The target is a winged helix-turn-helix domain-containing protein from a Caulobacteraceae bacterium, and the sequence used here may be just one domain of it. The binding site spans helical surface, a short glycine-rich loop carrying a tyrosine, and a stretch of strand.

Target sequence: MNQTEHAATGAGLSQCDRILAALESKRGHWVAMPDLARIAGGYAVHSRIAELRTRGHRIESMQERRGRKVWSFYRLEAE

Starting design, an 82-residue minibinder: SRFRGMSLDELERALDDLDRMSYRERRELLQAISEQAEEEGLGMSFSSSDLDELVDGMSVERLRAFMRRMIRRIRAARRRRQ

This is the structural model for those sequences.
Amino acid sequence: MNQTEHAATGAGLSQCDRILAALESKRGHWVAMPDLARIAGGYAVHSRIAELRTRGHRIESMQERRGRKVWSFYRLEAE
Amino acid sequence: SRFRGMSLDELERALDDLDRMSYRERRELLQAISEQAEEEGLGMSFSSSDLDELVDGMSVERLRAFMRRMIRRIRAARRRRQ
């Protein structure tokens, strides 16, 4: 349920919009998860990406392993 | 973790010393804030690898601002419950 503009989930809609705009500005190019997290302002990026996918956006995920560390990236498909 | 059980005021004061903290301490602080956010249902649940990526992927200044924003959102959520 989308509640009033200031219900508990209202901030999530704005953050999905911010993440989508960031991905659109770099369409076809990978964007690192921490960069998207800063744009989302504290919310978990994977939840926002899942919602955007539910809305029909074609968002790809990729993980890169460097030694013992894993780095997550997201991008909108190229047009 | 020395941050588990701290109040939001204590967590916020701890952020003032973030630049003096080790990697492990920064990760533990982020985890403690995330746990309090989950009490409020704010969608700030981070996996172990998420915590590592966030701590490694942000400068201390950006990480501090990120955590302050999390705390502000927890405070706002708790105020709305009252």

All structures and effects on binding here are computed from a model's judgment of the interface, and none is measured. Each step modifies the best design so far, called the parent.

## Step 1: M58W

M58W is predicted to bind worse. The binder's Met58 sits in a loop and rests against target Arg38. With tryptophan there, the model cannot place the binder reliably, perhaps because a rigid double ring fits poorly where a flexible chain lay.

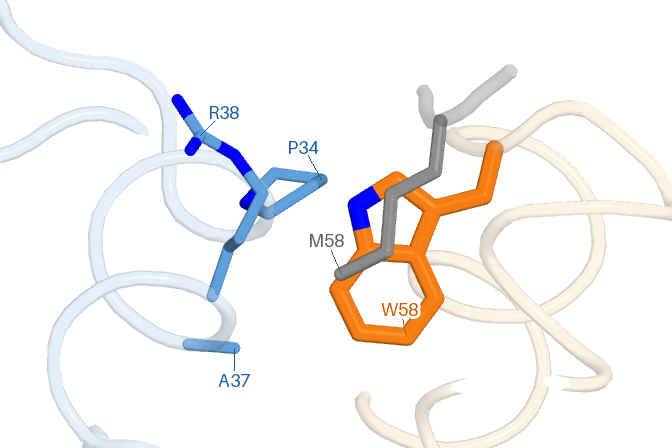
M58W near target Pro34, Ala37 and Arg38, with the old side chain gray, the new one orange and target residues blue. Dashes in these pictures mark polar contacts in a single prediction; the text counts only contacts that most of the models share.

## Step 2: R69Y

Computed binding goes down with R69Y. Arg69, on binder helix 4, lies against target Gly41, while the variant has no dependable docking. A stiff ring may follow this loop's backbone less well than arginine does.

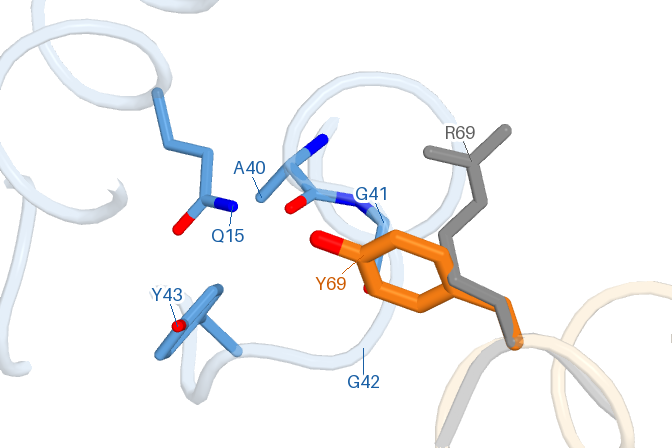
R69Y laid onto the parent's pose, near target Gln15, Gly41 and Tyr43.

## Step 3: M44D/S49Q

M44D/S49Q comes out ahead in the prediction and becomes the parent. In the binder's loop, Met44 lay against target Gly42 and Tyr43, whereas Asp44 only grazes target Ala44, His46 and Ser47. Binder Gly43 also loses its backbone hydrogen bond with target Ala44.

On binder helix 3, Ser49 had no consistent partner, but the longer Gln49 reaches target Val70. That added contact could explain the gain, though the two substitutions cannot be credited separately.

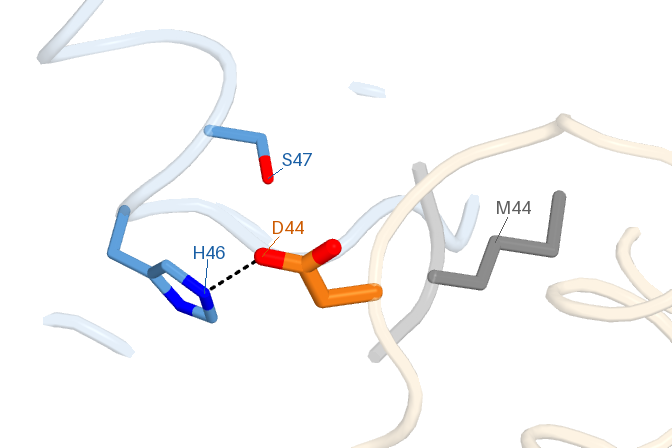
M44D near target His46 and Ser47, with the old binder laid onto the new pose.

## Step 4: G57E

G57E is far inferior by the score. Gly57, on binder helix 3, just brushes target Pro34 and Trp71, and glutamate leaves the binding mode unresolved. There may simply be no room here for a side chain.

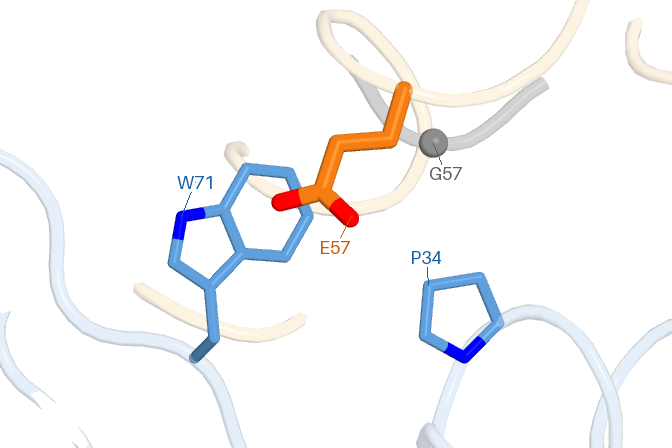
G57E laid onto the parent's pose, beside target Pro34 and Trp71.

## Step 5: Q49L/R62Y

Q49L/R62Y is predicted to bind much worse. In the parent, Gln49 contacts target Val70, and Arg62 on helix 4 leans on target Arg38 despite their shared positive charge. Tyrosine removes that repulsion, yet no convincing complex emerges. Either substitution, or both, could be responsible.

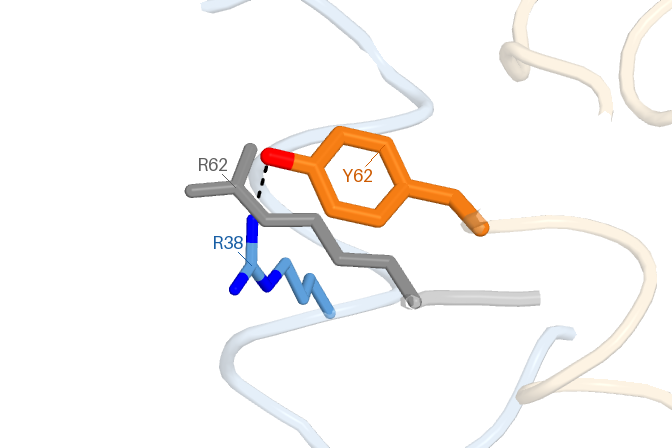
R62Y beside target Arg38.

## Step 6: L42I/D44N

The loop pair L42I/D44N comes out behind in the prediction. Binder Asn44 gains a hydrogen bond to target Ser47. However, Ile42 only skims target Tyr43, where Leu42 sat snugly, and binder Phe46 loses its contact with the same ring. Looser packing around the tyrosine may outweigh the new bond.

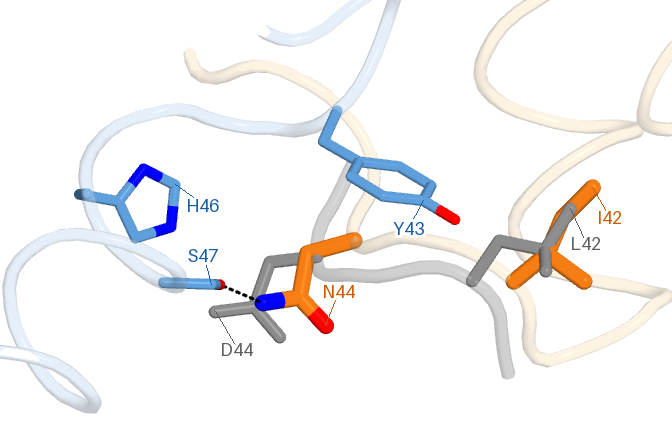
L42I/D44N with target Tyr43, His46 and Ser47.

## Step 7: Y23H/E53T

Y23H/E53T is predicted to be deleterious. Tyr23, on binder helix 2, has no lasting contact with the target. Glu53, on helix 3, nestles among target Met33, Val70, Trp71 and Ser72, and hydrogen bonds to both the backbone and side chain of that serine.

The variant's placement is uncertain. Threonine is probably too short to make those bonds, although an effect of Y23H cannot be excluded.

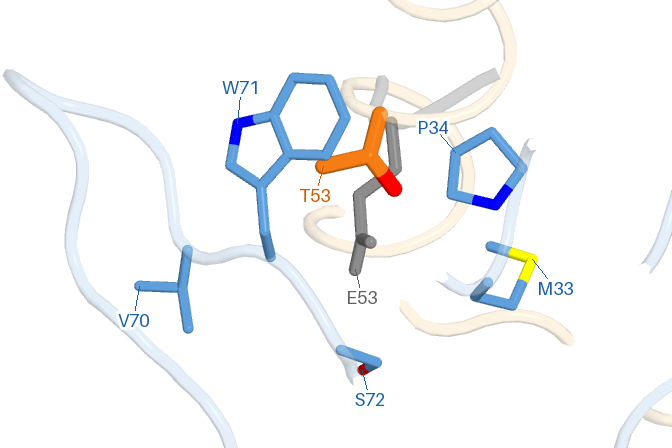
E53T with target Met33, Val70, Trp71 and Ser72.

## Step 8: F46H/F66I

F46H/F66I lowers computed binding. The binder's loop residue Phe46 touches target Tyr43, and Phe66 on helix 4 covers target Ala37, Arg38 and Gly42. With both replaced, the model settles on no clear arrangement. Histidine is more polar and isoleucine lacks a flat face, so either could disrupt the packing.

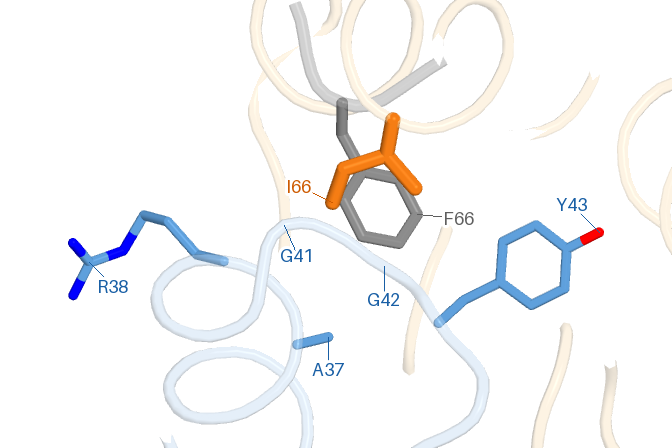
F66I near target Ala37, Arg38 and Gly42.

## Step 9: E53R

Computed binding falls sharply with E53R. The binder's Glu53 can accept hydrogen bonds from target Ser72, whereas arginine is a longer, positive donor. That mismatch plausibly explains why the variant cannot be docked with confidence.

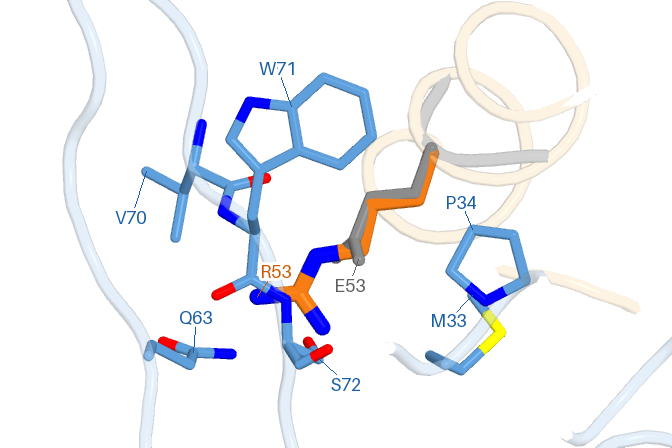
E53R laid onto the parent's pose, near target Met33, Trp71 and Ser72.

## Step 10: D44N

D44N alone is predicted to be neutral, and the parent keeps Asp44. The aspartate lightly touches target Ala44, His46 and Ser47, and asparagine does likewise with target Tyr43 and Ala44. The charge seems to matter little, which points to L42I as the likely liability in step 6.

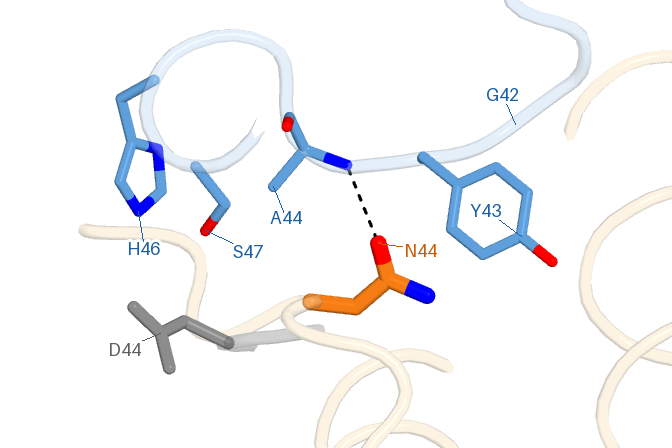
D44N near target Tyr43, Ala44, His46 and Ser47.

## Step 11: E53K

E53K finishes far behind in the prediction. Lysine's amine cannot accept the hydrogen bonds that binder Glu53 makes with target Ser72, and no trustworthy complex results. As with arginine, a long side chain appears insufficient without a suitable tip.

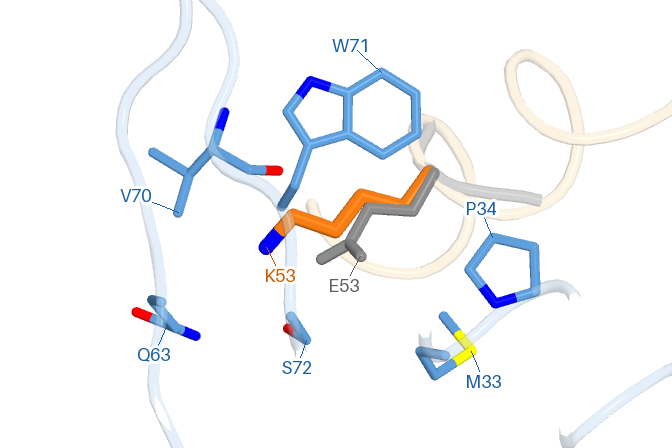
E53K laid onto the parent's pose, near target Met33, Trp71 and Ser72.

## Step 12: M58W

M58W, now on the parent carrying M44D/S49Q, is predicted to bind far worse. Binder Met58 still lies against target Arg38 in this parent, and tryptophan again leaves the docking in doubt. Seeing this in two backgrounds suggests a local problem of fit.

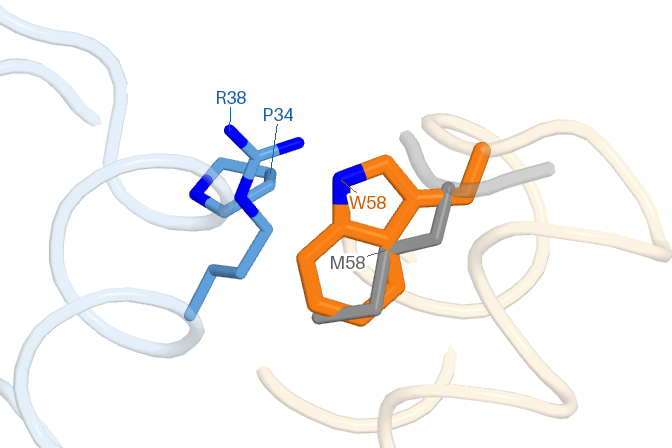
M58W beside target Pro34 and Arg38.

## Step 13: L54R/F66Y

By the score, L54R/F66Y is greatly inferior. Leu54, on binder helix 3, meets target Met33 and Pro34, while binder Phe66 lies over target Ala37, Arg38 and Gly42. The variant finds no well-defined position. Both substitutions bring polar groups into largely nonpolar packing, and either may be costly.

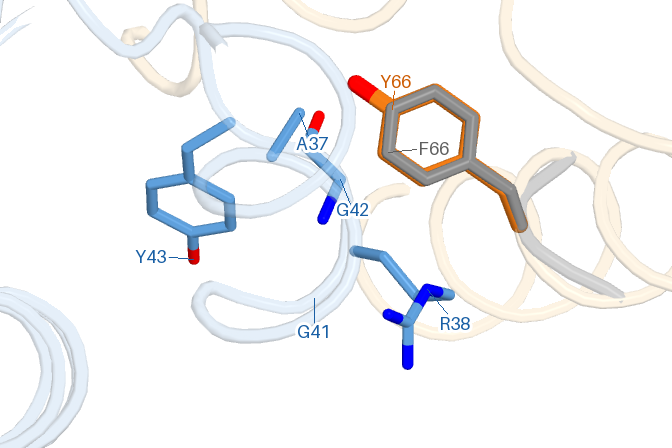
F66Y laid onto the parent's pose, near target Ala37, Arg38 and Gly42.

## Step 14: G57V

G57V is predicted to be strongly deleterious. Binder Gly57 makes only glancing contact with target Pro34 and Trp71, yet valine leaves no reliable model of the complex. Since charged and hydrophobic replacements fare alike, crowding is the likelier cause.

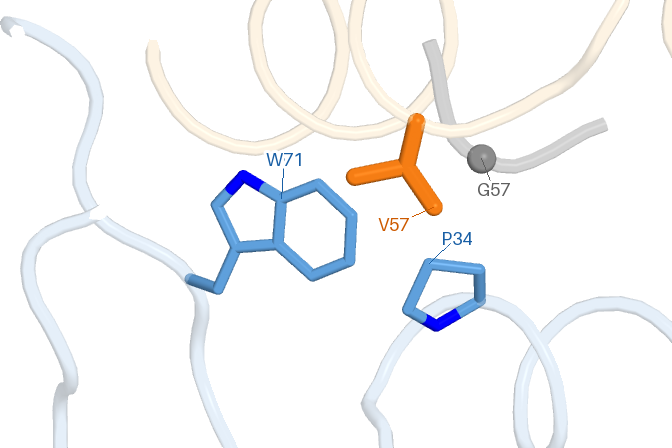
G57V beside target Pro34 and Trp71.

## Step 15: F66H

With F66H, computed binding drops steeply. The binder's phenyl ring spans target Ala37, Arg38 and Gly42, and the smaller, more polar histidine gives no assured fit. This single substitution suggests that the patch needs a broad hydrophobic face.

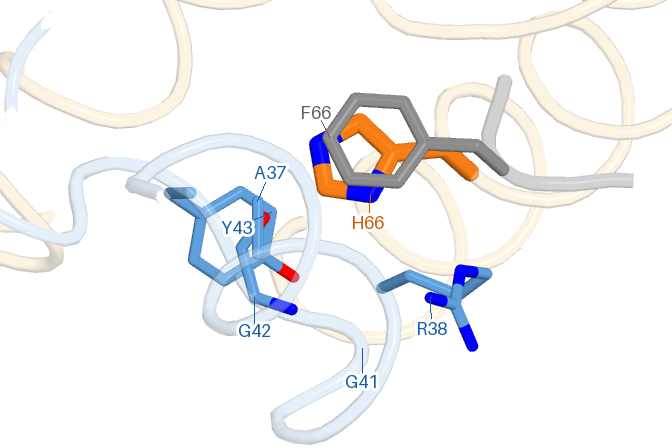
F66H near target Ala37, Arg38 and Gly42.

## Step 16: R62D

R62D is predicted to bind far better and is carried forward. Binder Arg62 held a positive charge next to target Arg38. Asp62 keeps the contact and forms a salt bridge, although binder Phe66 no longer rests on that arginine. Turning repulsion into attraction probably accounts for the large gain.

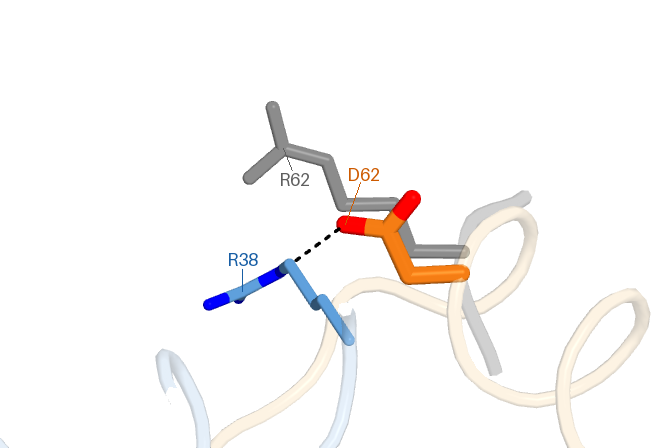
R62D beside target Arg38.

## Step 17: S45A

S45A is inferior to the new parent by the score. The binder's loop residue Ser45 grazes target Ala44 and His46, while alanine has no persistent contact. Elsewhere, binder Glu53 picks up packing against target Val70. These small shifts do not readily explain the loss.

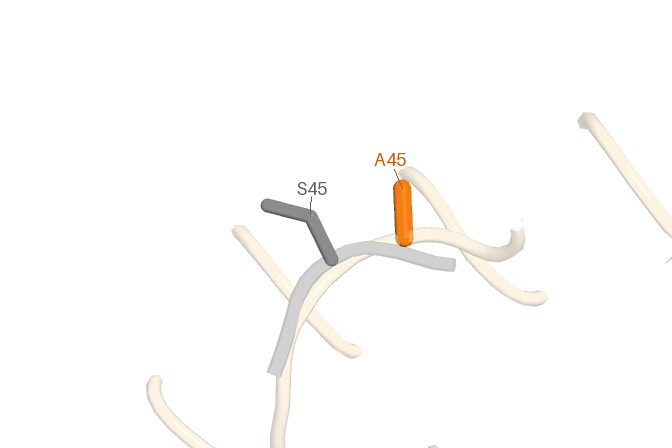
S45A, with no target residue close enough to draw.

## Step 18: S34V

Computed binding goes up with S34V, and this variant becomes the parent. Ser34, on binder helix 2, had no regular contact with the target, but Val34 presses against target Tyr43.

The surroundings adjust too. Binder Gly43 and Asp44 gain hydrogen bonds from their backbones to that tyrosine, and binder Phe66 now touches it. Binder Arg73 loses contact with it, as does binder Phe46 with target Ala44. Valine seems to help build a more hydrophobic pocket around the ring.

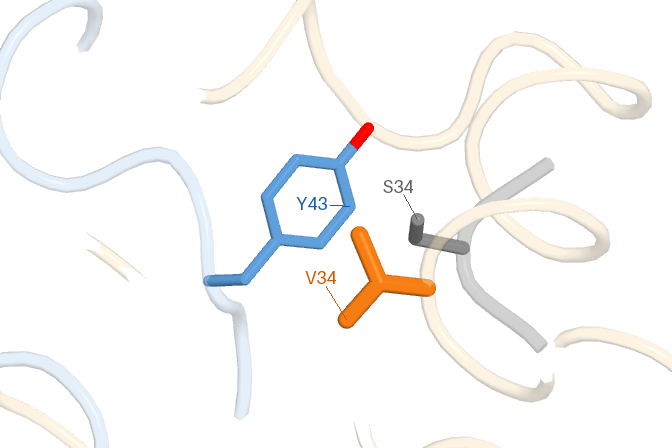
S34V beside target Tyr43.

## Step 19: L42M/E53K

L42M/E53K is predicted to bind much worse. In the parent, Leu42 only brushes target Tyr43, while Glu53 retains its packing along the strand and its bonds to target Ser72. The variant cannot be positioned with any certainty. E53K alone was very damaging earlier, so it is the likely cause, and the effect of L42M remains unknown.

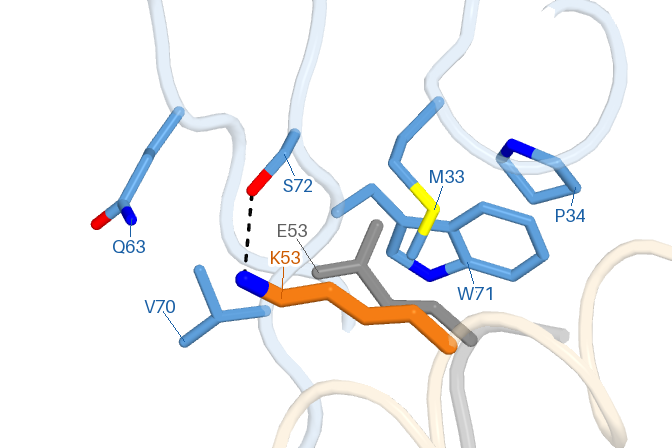
E53K near target Met33, Val70, Trp71 and Ser72.

## The resulting design

The best design comes from step 18 and carries S34V/M44D/S49Q/R62D. It is predicted to bind far better than the start, with a confidently modelled interface.

Final sequence: SRFRGMSLDELERALDDLDRMSYRERRELLQAIVEQAEEEGLGDSFSSQDLDELVDGMSVEDLRAFMRRMIRRIRAARRRRQ

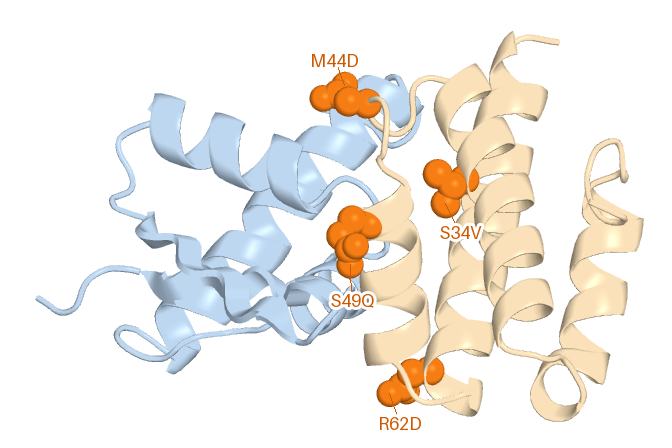
The final complex, with the target pale blue, the binder pale orange and side chains that differ from the start as orange spheres.

## What this target wants

Along the target's strand, the predictions favor glutamate at binder position 53, where it hydrogen bonds to target Ser72. Nearby, binder Gln49 contacts target Val70 and bonds to its backbone, binder Asp56 forms a salt bridge with target Lys69, and binder Leu54 covers target Met33 and Pro34. None of these three was tested alone.

Around target Arg38, they favor a negative charge at binder position 62, a flexible methionine at 58 and phenylalanine at 66. Target Tyr43 appears best served by a hydrophobic enclosure, supplied by binder Val34, Ala37, Phe46, Phe66 and Met70, with hydrogen bonds from the binder's loop backbone. Binder position 44 accepts aspartate or asparagine about equally in the background tested.

The changes to avoid in the binder, according to the predictions, are a positive residue at 53, a side chain in place of Gly57, tryptophan at 58 and a polar ring at 66. They also favor keeping Ser45, Arg69 and probably Leu42.